# Antibody Fv design against a NinB family protein from Hyphomicrobiales

Target sequence: MSDRFVDTEQARQMLILFIQAQKLPFTATLAPGKHRTTAQNRLQRKWMTEIAEQMPDEKAEYWRGYCKLRFGVPMLRAENEEFRAKYDAVVKPLSYEQKIAIMSEPLDLPVTRIMTTKQKTAYLDEIFRHFSEQGVILTIPDDPSLIGQPERRKVA

Starting Fv, numbered sequentially along each chain: VH: EVQLVESGGGLVQPGRSLRLSCAASGFNFGLYEMHWVRQAPGKGLEWVSGIKPLFDTTGYADSVKGRFTISRDNAKNSLYLQMNSLRAEDTALYYCAKLRFSPDEGSYFFDVWGQGTMVTVSS VL: DIQMTQSPSSVSASVGDRVTITCRATQGIYSNLAWYQQKPGKAPKLLIYAASSLQSGVPSRFSGSGSGTDFTLTISSLQPEDFATYYCQQSYDEPFTFGGGTKVEIK

Predicted complex (target, then binder):
Amino acid sequence: MSDRFVDTEQARQMLILFIQAQKLPFTATLAPGKHRTTAQNRLQRKWMTEIAEQMPDEKAEYWRGYCKLRFGVPMLRAENEEFRAKYDAVVKPLSYEQKIAIMSEPLDLPVTRIMTTKQKTAYLDEIFRHFSEQGVILTIPDDPSLIGQPERRKVA
Amino acid sequence: EVQLVESGGGLVQPGRSLRLSCAASGFNFGLYEMHWVRQAPGKGLEWVSGIKPLFDTTGYADSVKGRFTISRDNAKNSLYLQMNSLRAEDTALYYCAKLRFSPDEGSYFFDVWGQGTMVTVSS
Amino acid sequence: DIQMTQSPSSVSASVGDRVTITCRATQGIYSNLAWYQQKPGKAPKLLIYAASSLQSGVPSRFSGSGSGTDFTLTISSLQPEDFATYYCQQSYDEPFTFGGGTKVEIK
Repeated sequence: MSDRFVDTEQARQMLILFIQAQKLPFTATLAPGKHRTTAQNRLQRKWMTEIAEQMPDEKAEYWRGYCKLRFGVPMLRAENEEFRAKYDAVVKPLSYEQKIAIMSEPLDLPVTRIMTTKQKTAYLDEIFRHFSEQGVILTIPDDPSLIGQPERRKVA
Repeated sequence: EVQLVESGGGLVQPGRSLRLSCAASGFNFGLYEMHWVRQAPGKGLEWVSGIKPLFDTTGYADSVKGRFTISRDNAKNSLYLQMNSLRAEDTALYYCAKLRFSPDEGSYFFDVWGQGTMVTVSS
Repeated sequence: DIQMTQSPSSVSASVGDRVTITCRATQGIYSNLAWYQQKPGKAPKLLIYAASSLQSGVPSRFSGSGSGTDFTLTISSLQPEDFATYYCQQSYDEPFTFGGGTKVEIK
């Protein structure tokens, strides 16, 4: 069973038809529509695996930390004053190796978890471009969802 | 060498439509966010619309929202602006611009601009 | 929407003069500001990004400073080729808004 994003009257009508076809009993949950973030998280994990398969010198967890450091930290530093102040005081003076280690498990500095939806979209775009220009083949999402569409946020 | 070349401008009456094109070369067009920026004669620069590379997410200035539609065709390395219900205040030189991200600074900017195509809306 | 107020609207200056152009945002944009130069009949050309980073190929007499809401472009010693209109632009949030421009003219 999958999430359905409902942002048009037509999508609502399709949801009603879907519900009518379901066998009882079932549970349904309605929440403010942000399912795009969950899809983005799954896509990121898939890409880290694909990168590691094609650049085998490092594991997927290394590449996850690499992307956080190279793309995530700059986006947060540019748009989140609290993050920038603390990061610049504590993390920025460290060596590259130490920064990568902090971005990866078990330390796993929070980066993508504190991004806005807008920032996470930009983050995925920059990852895709970076590795594609190096010849890495990343799976292009075959869903723009037939039911939902990406939403944009305009606030920091 | 990166180049952007706009076309499709002209003289049209209010309420009519035009479709602008921007031909891109010298870079992997499908990987970059692309924008339209316009400049009315003797006036400053005004952002019009943008389109992201991966999810084709679009943005519009309030002054054109609902009337203009940005699109892209990555196979043709082309950016488009469909302009409907044109008004006199849409008269401007329309530039195609490429958006760049600086990883060191975490900032975006327009690194390459086309020469522009002139749209004149008058009776 | 974030509005950018640029001043002055024009400057008359001589070759060798120091020129200062200011740009103010209606809300904090951190360092998400770019400066462009535009000569008559030409497309804008990027000078400065991220408030203070000099684009490759741009002469070192150009410098940018500021963060938050207040930003400055400085030309330390004006050259004949610097007579142009200069625009600031915030890249923090859509719509990506521009300042009204500053025309630098020969005195």

All structures and binding outcomes here come from computation, not from experiment.

## CDR-H1, CDR-H2 and CDR-L1

Trial 1 makes VH L31Y/K52R/T57S and VL S31K. VH L31 lies against target F128, R129, S132 and E133, VH K52 rests on target T121, and the other two make no lasting contact. Given these mutations, the model expects much improved binding, and all four enter the running best.

VH Y31 keeps the same partners. VH R52 adds a salt bridge to target D125 and contacts with A122 and R152, despite sharing the latter's charge. VH S57 only grazes the target, and VL K31 stays clear. The bridge is a plausible source of the gain, but no mutation is tested alone.

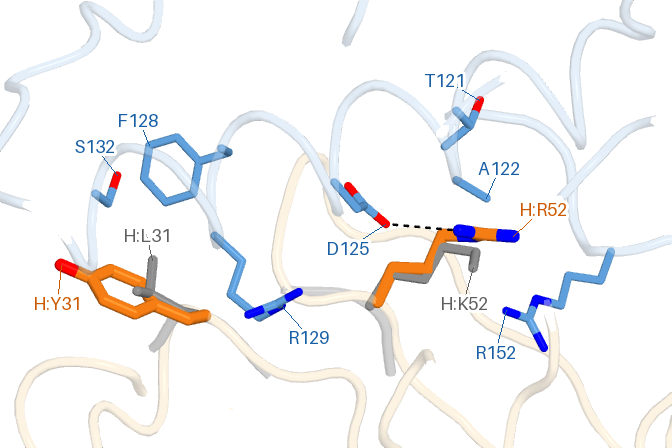
VH L31Y/K52R beside target T121, D125, F128 and R129, with old side chains gray, new ones orange and target residues blue. Dashes in these pictures mark polar contacts in a single prediction; only those that persist from model to model count as bonds in the text.

Trial 2 makes VL Y30S, replacing a tyrosine that hydrogen-bonds to target R77 and leans on R84. This presumably makes the binder inferior to the running best. Serine only brushes target A78, E81 and R84, and VL E94 loses its salt bridge to target R152. The short side chain probably cannot span the gap to this helical surface.

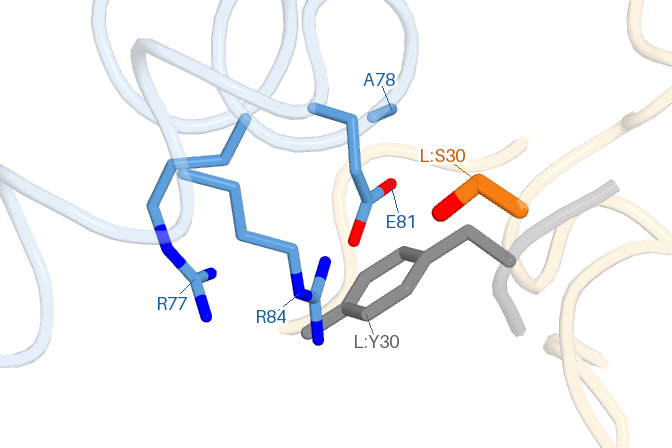
VL Y30S with target R77, A78, E81 and R84.

Trial 3 combines VH Y31W/Y32N/T58I with VL Y30L. VH Y31 covers the target's F128 to E133 patch, VH Y32 lies on target R129 and hydrogen-bonds to E133, and VH T58 skims target E151 and R152. VL Y30 meets target R77 and R84. The predicted outcome is a loss in binding.

VH W31 retains the patch, VH I58 remains marginal, and VL L30 settles against target A78, E79 and E81. VH N32 hardly reaches target R129 and misses E133. Losing two tyrosine hydrogen bonds may explain the result.

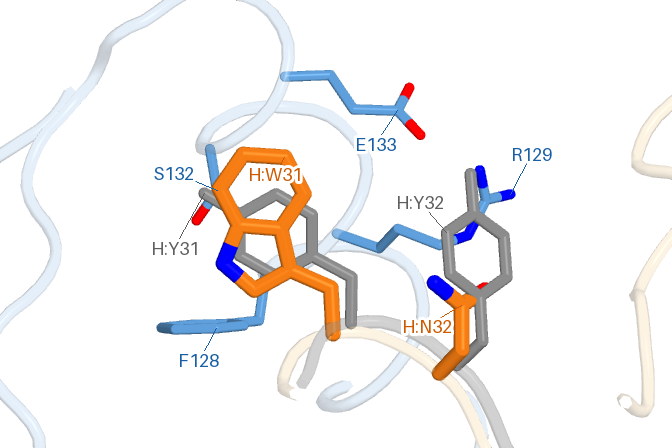
VH Y31W/Y32N with target F128, R129, S132 and E133.

Trial 4 makes VH Y31T/L54K/F55I and VL Q27M. VH Y31 sits on its usual patch, VH L54 on target F128 and VH F55 on target L43, while VL Q27 has no stable partner. Predicted binding drops sharply, and the model cannot place the Fv reliably. A charged lysine on a hydrophobic surface is one suspect, though two aromatic rings also disappear.

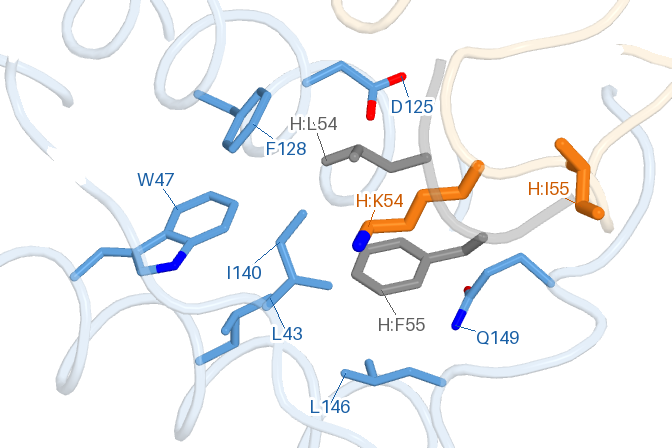
VH L54K/F55I overlaid on the earlier pose, with target L43, W47, F128 and I140.

## CDR-L3, CDR-H3 and the surrounding loops

Trial 5 joins VH G59K to VL Y30D/Y92W/E94W. VH G59 makes no regular contact. VL Y30 meets target R77 and R84, VL Y92 rests on target E79, and VL E94 forms a salt bridge with target R152. With these mutations, the binder is expected to bind far less tightly.

No dependable pose emerges. Aspartate near target E79 and E81 could be repelled, and two tryptophans could crowd CDR-L3, but the effects cannot be separated.

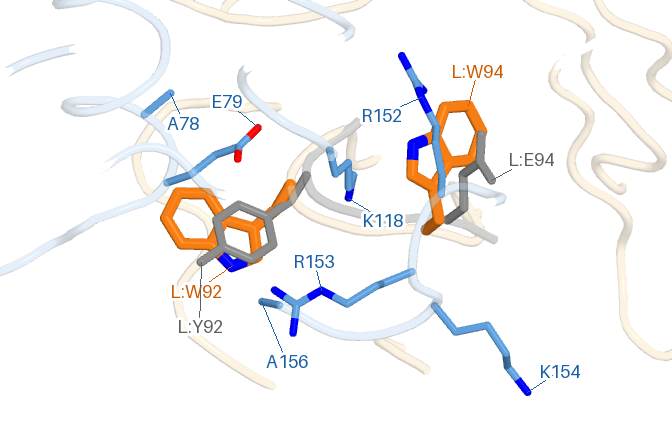
VL Y92W/E94W on the earlier pose, with target E79, K118 and R152.

Trial 6 makes VH Y32Q/G59D/G106D and VL Y92F. VH Y32 engages target R129 and E133, VH G59 has no steady partner, VH G106 grazes target P74 and A78, and VL Y92 contacts target E79. The model expects greatly diminished binding and leaves the docking uncertain. Possible causes include the missing VH Y32 ring and the replacement of two flexible glycines with bulkier, charged residues.

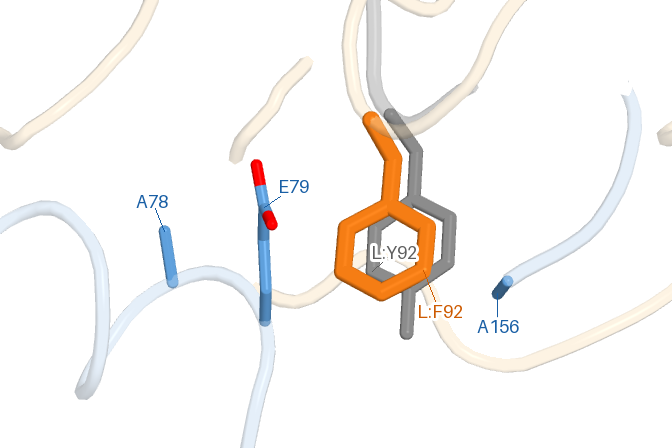
VL Y92F superimposed on the earlier pose, with target A78 and E79.

Trial 7 makes VH F29L/P103L and VL Y30S/E94L. VH F29 has no lasting target contact, and VH P103 sits against target R70 and F71. VL Y30 meets target R77 and R84, and VL E94 pairs with target R152. The set presumably leaves the binder inferior to the running best.

The Fv shifts. VH L103 keeps only target F71, VL S30 just reaches target A78, and neither VH L29 nor VL L94 engages. VL D93 also loses its salt bridge to target K118. VL Y30S is unfavorable alone, so it probably contributes.

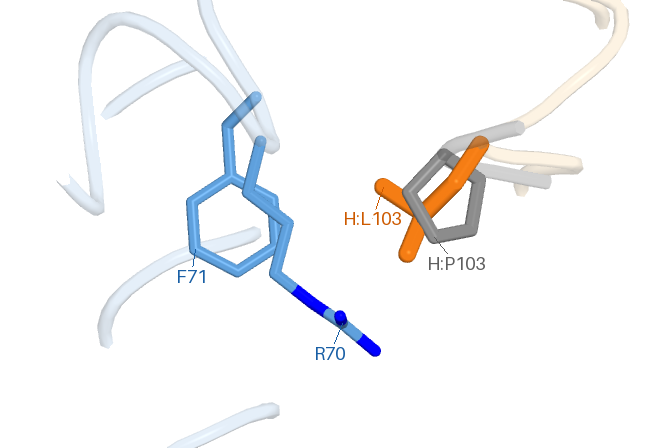
VH P103L with target R70 and F71.

Trial 8 combines VH Y32I/S57I/F101P with VL Y92N. VH Y32 holds target R129 and E133, VH S57 skims target Q149 and P150, VH F101 lies on target M75 and E126, and VL Y92 on target E79. The computed outcome is a large loss, with no trustworthy pose. Three contacting rings vanish together, and the new proline may also distort CDR-H3.

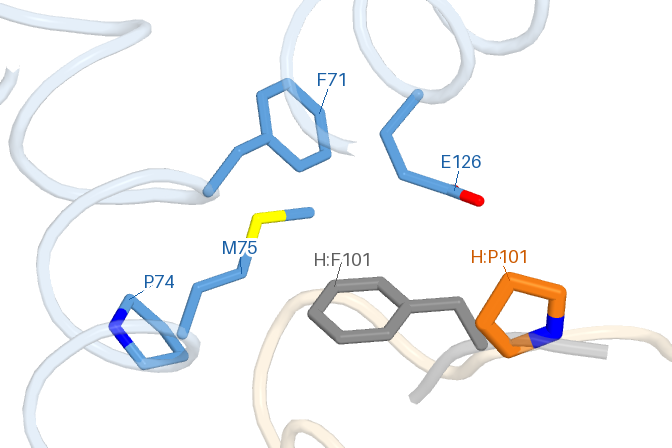
VH F101P placed on the earlier pose, with target F71, P74, M75 and E126.

Trial 9 tests VH P103L alone, at the proline touching target R70 and F71. Predicted binding drops steeply, and the model finds no convincing placement. Proline restricts the backbone and may hold CDR-H3 in a shape that fits here. The contacts do not explain why the same mutation does less damage within trial 7.

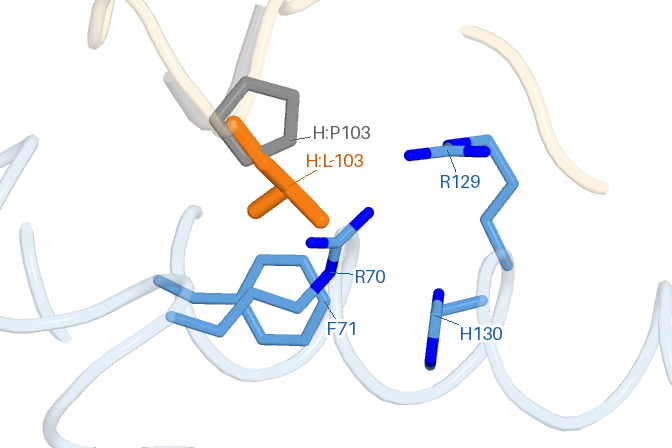
VH P103L overlaid on the earlier pose, with target R70, F71, R129 and H130.

## VH residues near the target's D125 helix

Trial 10 isolates VH F29L, at a CDR-H1 position with no steady target contact. With it, the binder is expected to bind more tightly, and the mutation joins the running best.

The leucine does not engage the target either, but the pose shifts. VH Y32 now also packs against target E133, and VH L54 against target D125, while VH R52 leaves target A122 and VL E94 loses target R152. The benefit appears indirect, perhaps through how the loop sits. Trial 7 evidently masks it.

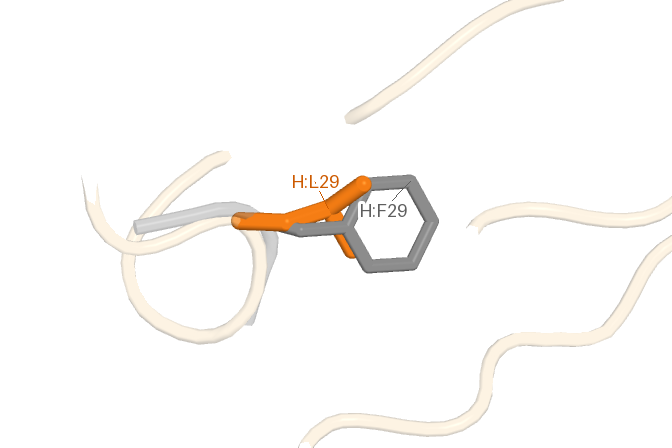
VH F29L, with no target residue close enough to be drawn.

Trial 11 makes VH R52I, replacing the arginine that rests on target T121 and forms a salt bridge with D125. The model expects severely diminished binding and offers no reliable pose. Isoleucine has neither the reach nor the charge to pair with the aspartate, which suggests that this bridge anchors the interface.

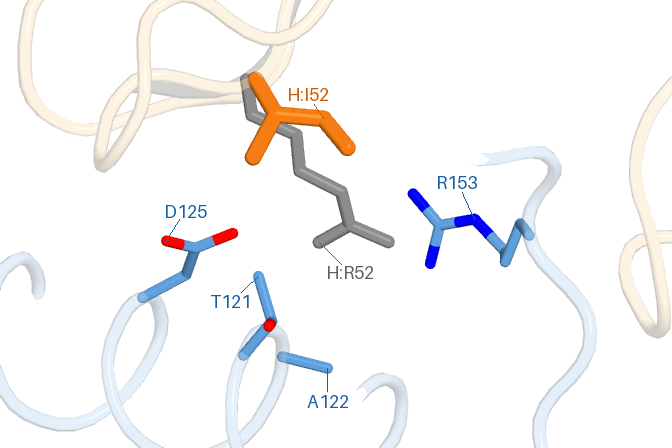
VH R52I on the earlier pose, with target T121, A122, D125 and R153.

Trial 12 makes VH E33W. This CDR-H1 glutamate forms a salt bridge with target R153 but also lies near the like-charged target D125. The mutation presumably makes the binder superior to the running best, and it is carried forward.

Tryptophan has no consistent target contact. However, VH F101 gains target F71, and VH Y108 packs against and hydrogen-bonds to target E126. Relief of repulsion may outweigh the lost bridge, or the large ring may help position CDR-H3.

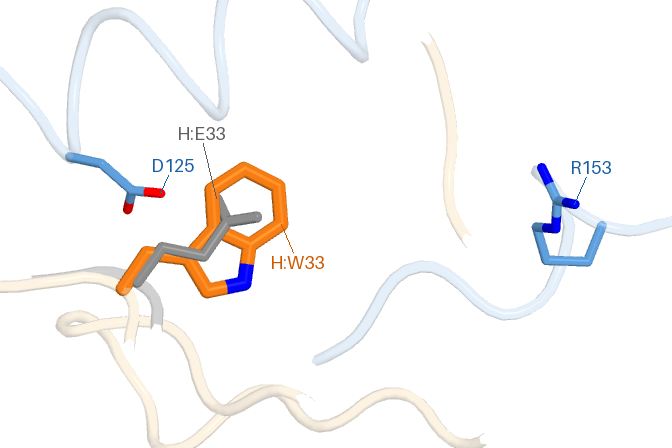
VH E33W with target D125 and R153.

## CDR-L3 and the heavy-chain contact loops

Trial 13 makes VL D93E, lengthening the acid that pairs with target K118. The predicted outcome is essentially no change, and the running best keeps aspartate. Glutamate makes no stable contact, so this salt bridge seems to contribute little.

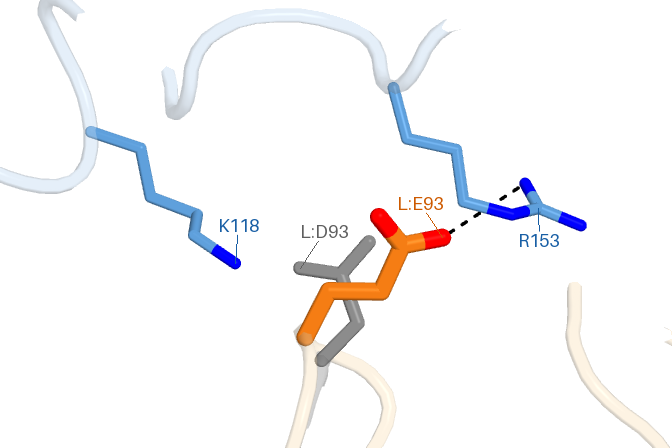
VL D93E with target K118 and R153.

Trial 14 makes VH R52D, reversing the charge that meets target T121 and D125. Predicted binding falls heavily. The aspartate sits near target D125 and the Fv moves, with VH P53 and L54 losing contacts while VH F55 takes up target T121, L124 and D125. Repulsion in place of attraction is the likely cause, consistent with trial 11 in favoring a positive charge here.

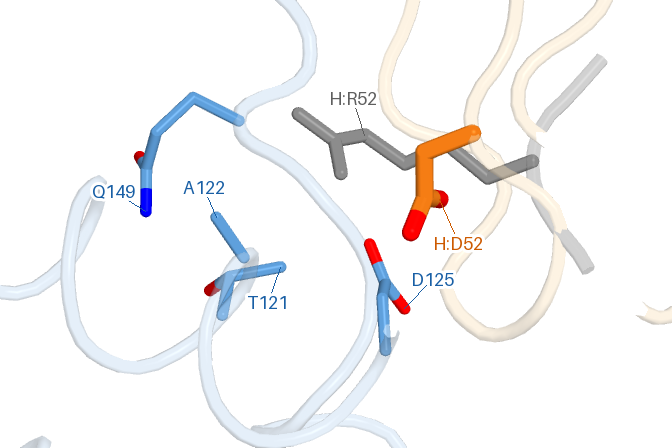
VH R52D with target T121, A122, D125 and Q149.

Trial 15 makes VL Y92K. The tyrosine lies against target E79, and its backbone hydrogen-bonds to target K118. The binder is expected to bind about as tightly, and the mutation is not kept. Lysine only grazes both residues, and VL Y30 trades target E79 for R84. This part of the interface seems able to rearrange at little cost.

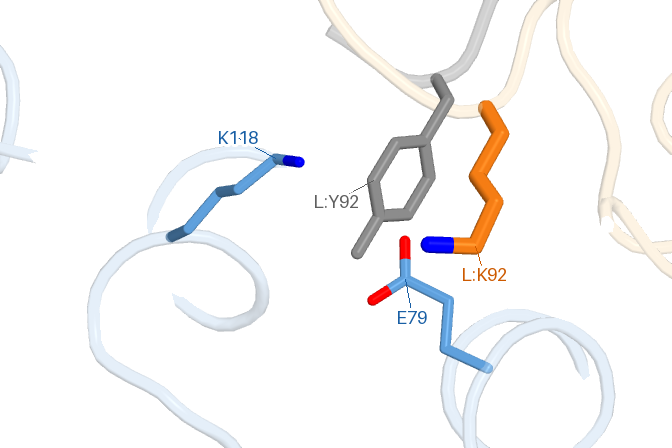
VL Y92K with target E79 and K118.

Trial 16 makes VH Y31V, at the residue covering target F128, R129, S132 and E133. The model expects roughly unaltered binding, and tyrosine stays. Valine keeps every partner but target S132, suggesting that a modest hydrophobic side chain is enough.

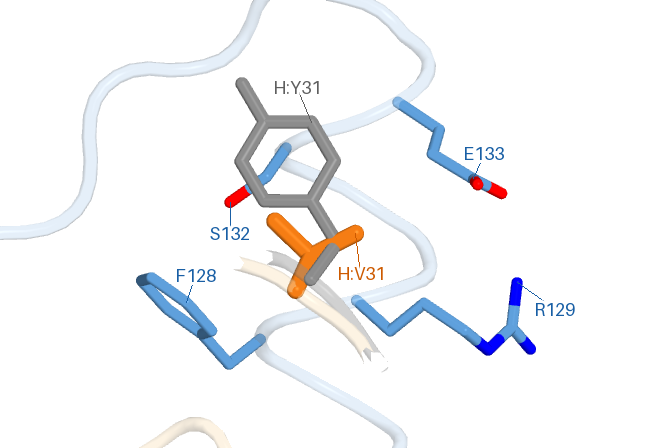
VH Y31V with target F128, R129, S132 and E133.

Trial 17 makes VH F55Y, adding a hydroxyl to a ring that now packs against target I140, L146 and I147. This presumably leaves the binder on par with the running best, which stays unchanged. Tyrosine swaps target L146 for P141 and hydrogen-bonds to that proline's backbone. The new bond may merely offset the cost of removing water from the hydroxyl.

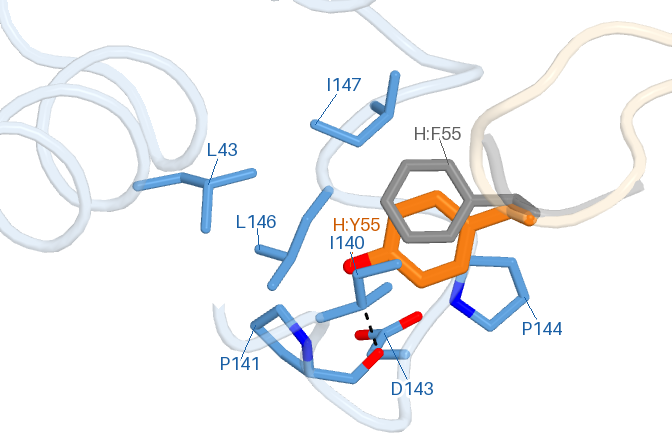
VH F55Y with target I140, P141, L146 and I147.

## The overall interface

The best design is that of trial 12, carrying VH F29L/L31Y/E33W/K52R/T57S and VL S31K. Its modelled interface is confident, and its predicted binding is far better than that of the starting Fv.

Final sequence: VH: EVQLVESGGGLVQPGRSLRLSCAASGFNLGYYWMHWVRQAPGKGLEWVSGIRPLFDSTGYADSVKGRFTISRDNAKNSLYLQMNSLRAEDTALYYCAKLRFSPDEGSYFFDVWGQGTMVTVSS VL: DIQMTQSPSSVSASVGDRVTITCRATQGIYKNLAWYQQKPGKAPKLLIYAASSLQSGVPSRFSGSGSGTDFTLTISSLQPEDFATYYCQQSYDEPFTFGGGTKVEIK

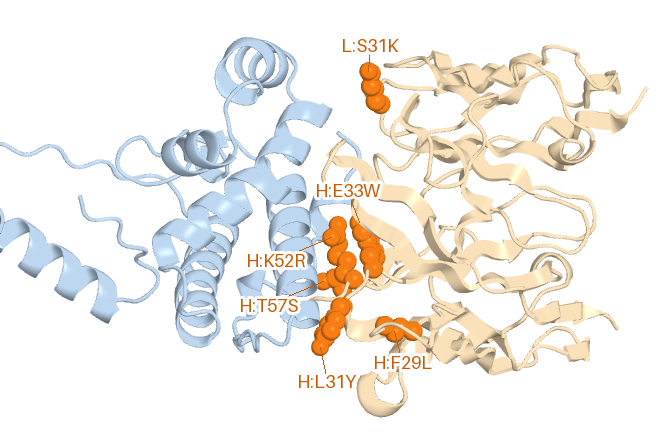
The whole final complex, with the target pale blue, the binder pale orange and side chains that differ from the start as orange spheres.

The predictions favor a binder centered on the target helix running from T121 to E133. The clearest preference is for arginine at VH 52, paired with target D125, and for losing the nearby acid at VH 33. Leucine at VH 29 helps indirectly.

Hydrophobic packing surrounds that pair. VH L54 meets target W47, L124, F128 and I140, an aromatic ring at VH 55 covers target I140 and I147, and VH F101 lies on target F71 and M75. VH Y32 and Y108 supply hydrogen bonds to target E133 and E126. Most of these roles are inferred from contacts or combined mutations.

The model favors keeping proline at VH 103 and tyrosine at VL 30, while VH 31, VL 92 and VL 93 tolerate some change. It argues against a hydrophobic or acidic residue at VH 52, leucine at VH 103, serine at VL 30, and removing several contacting aromatic rings at once.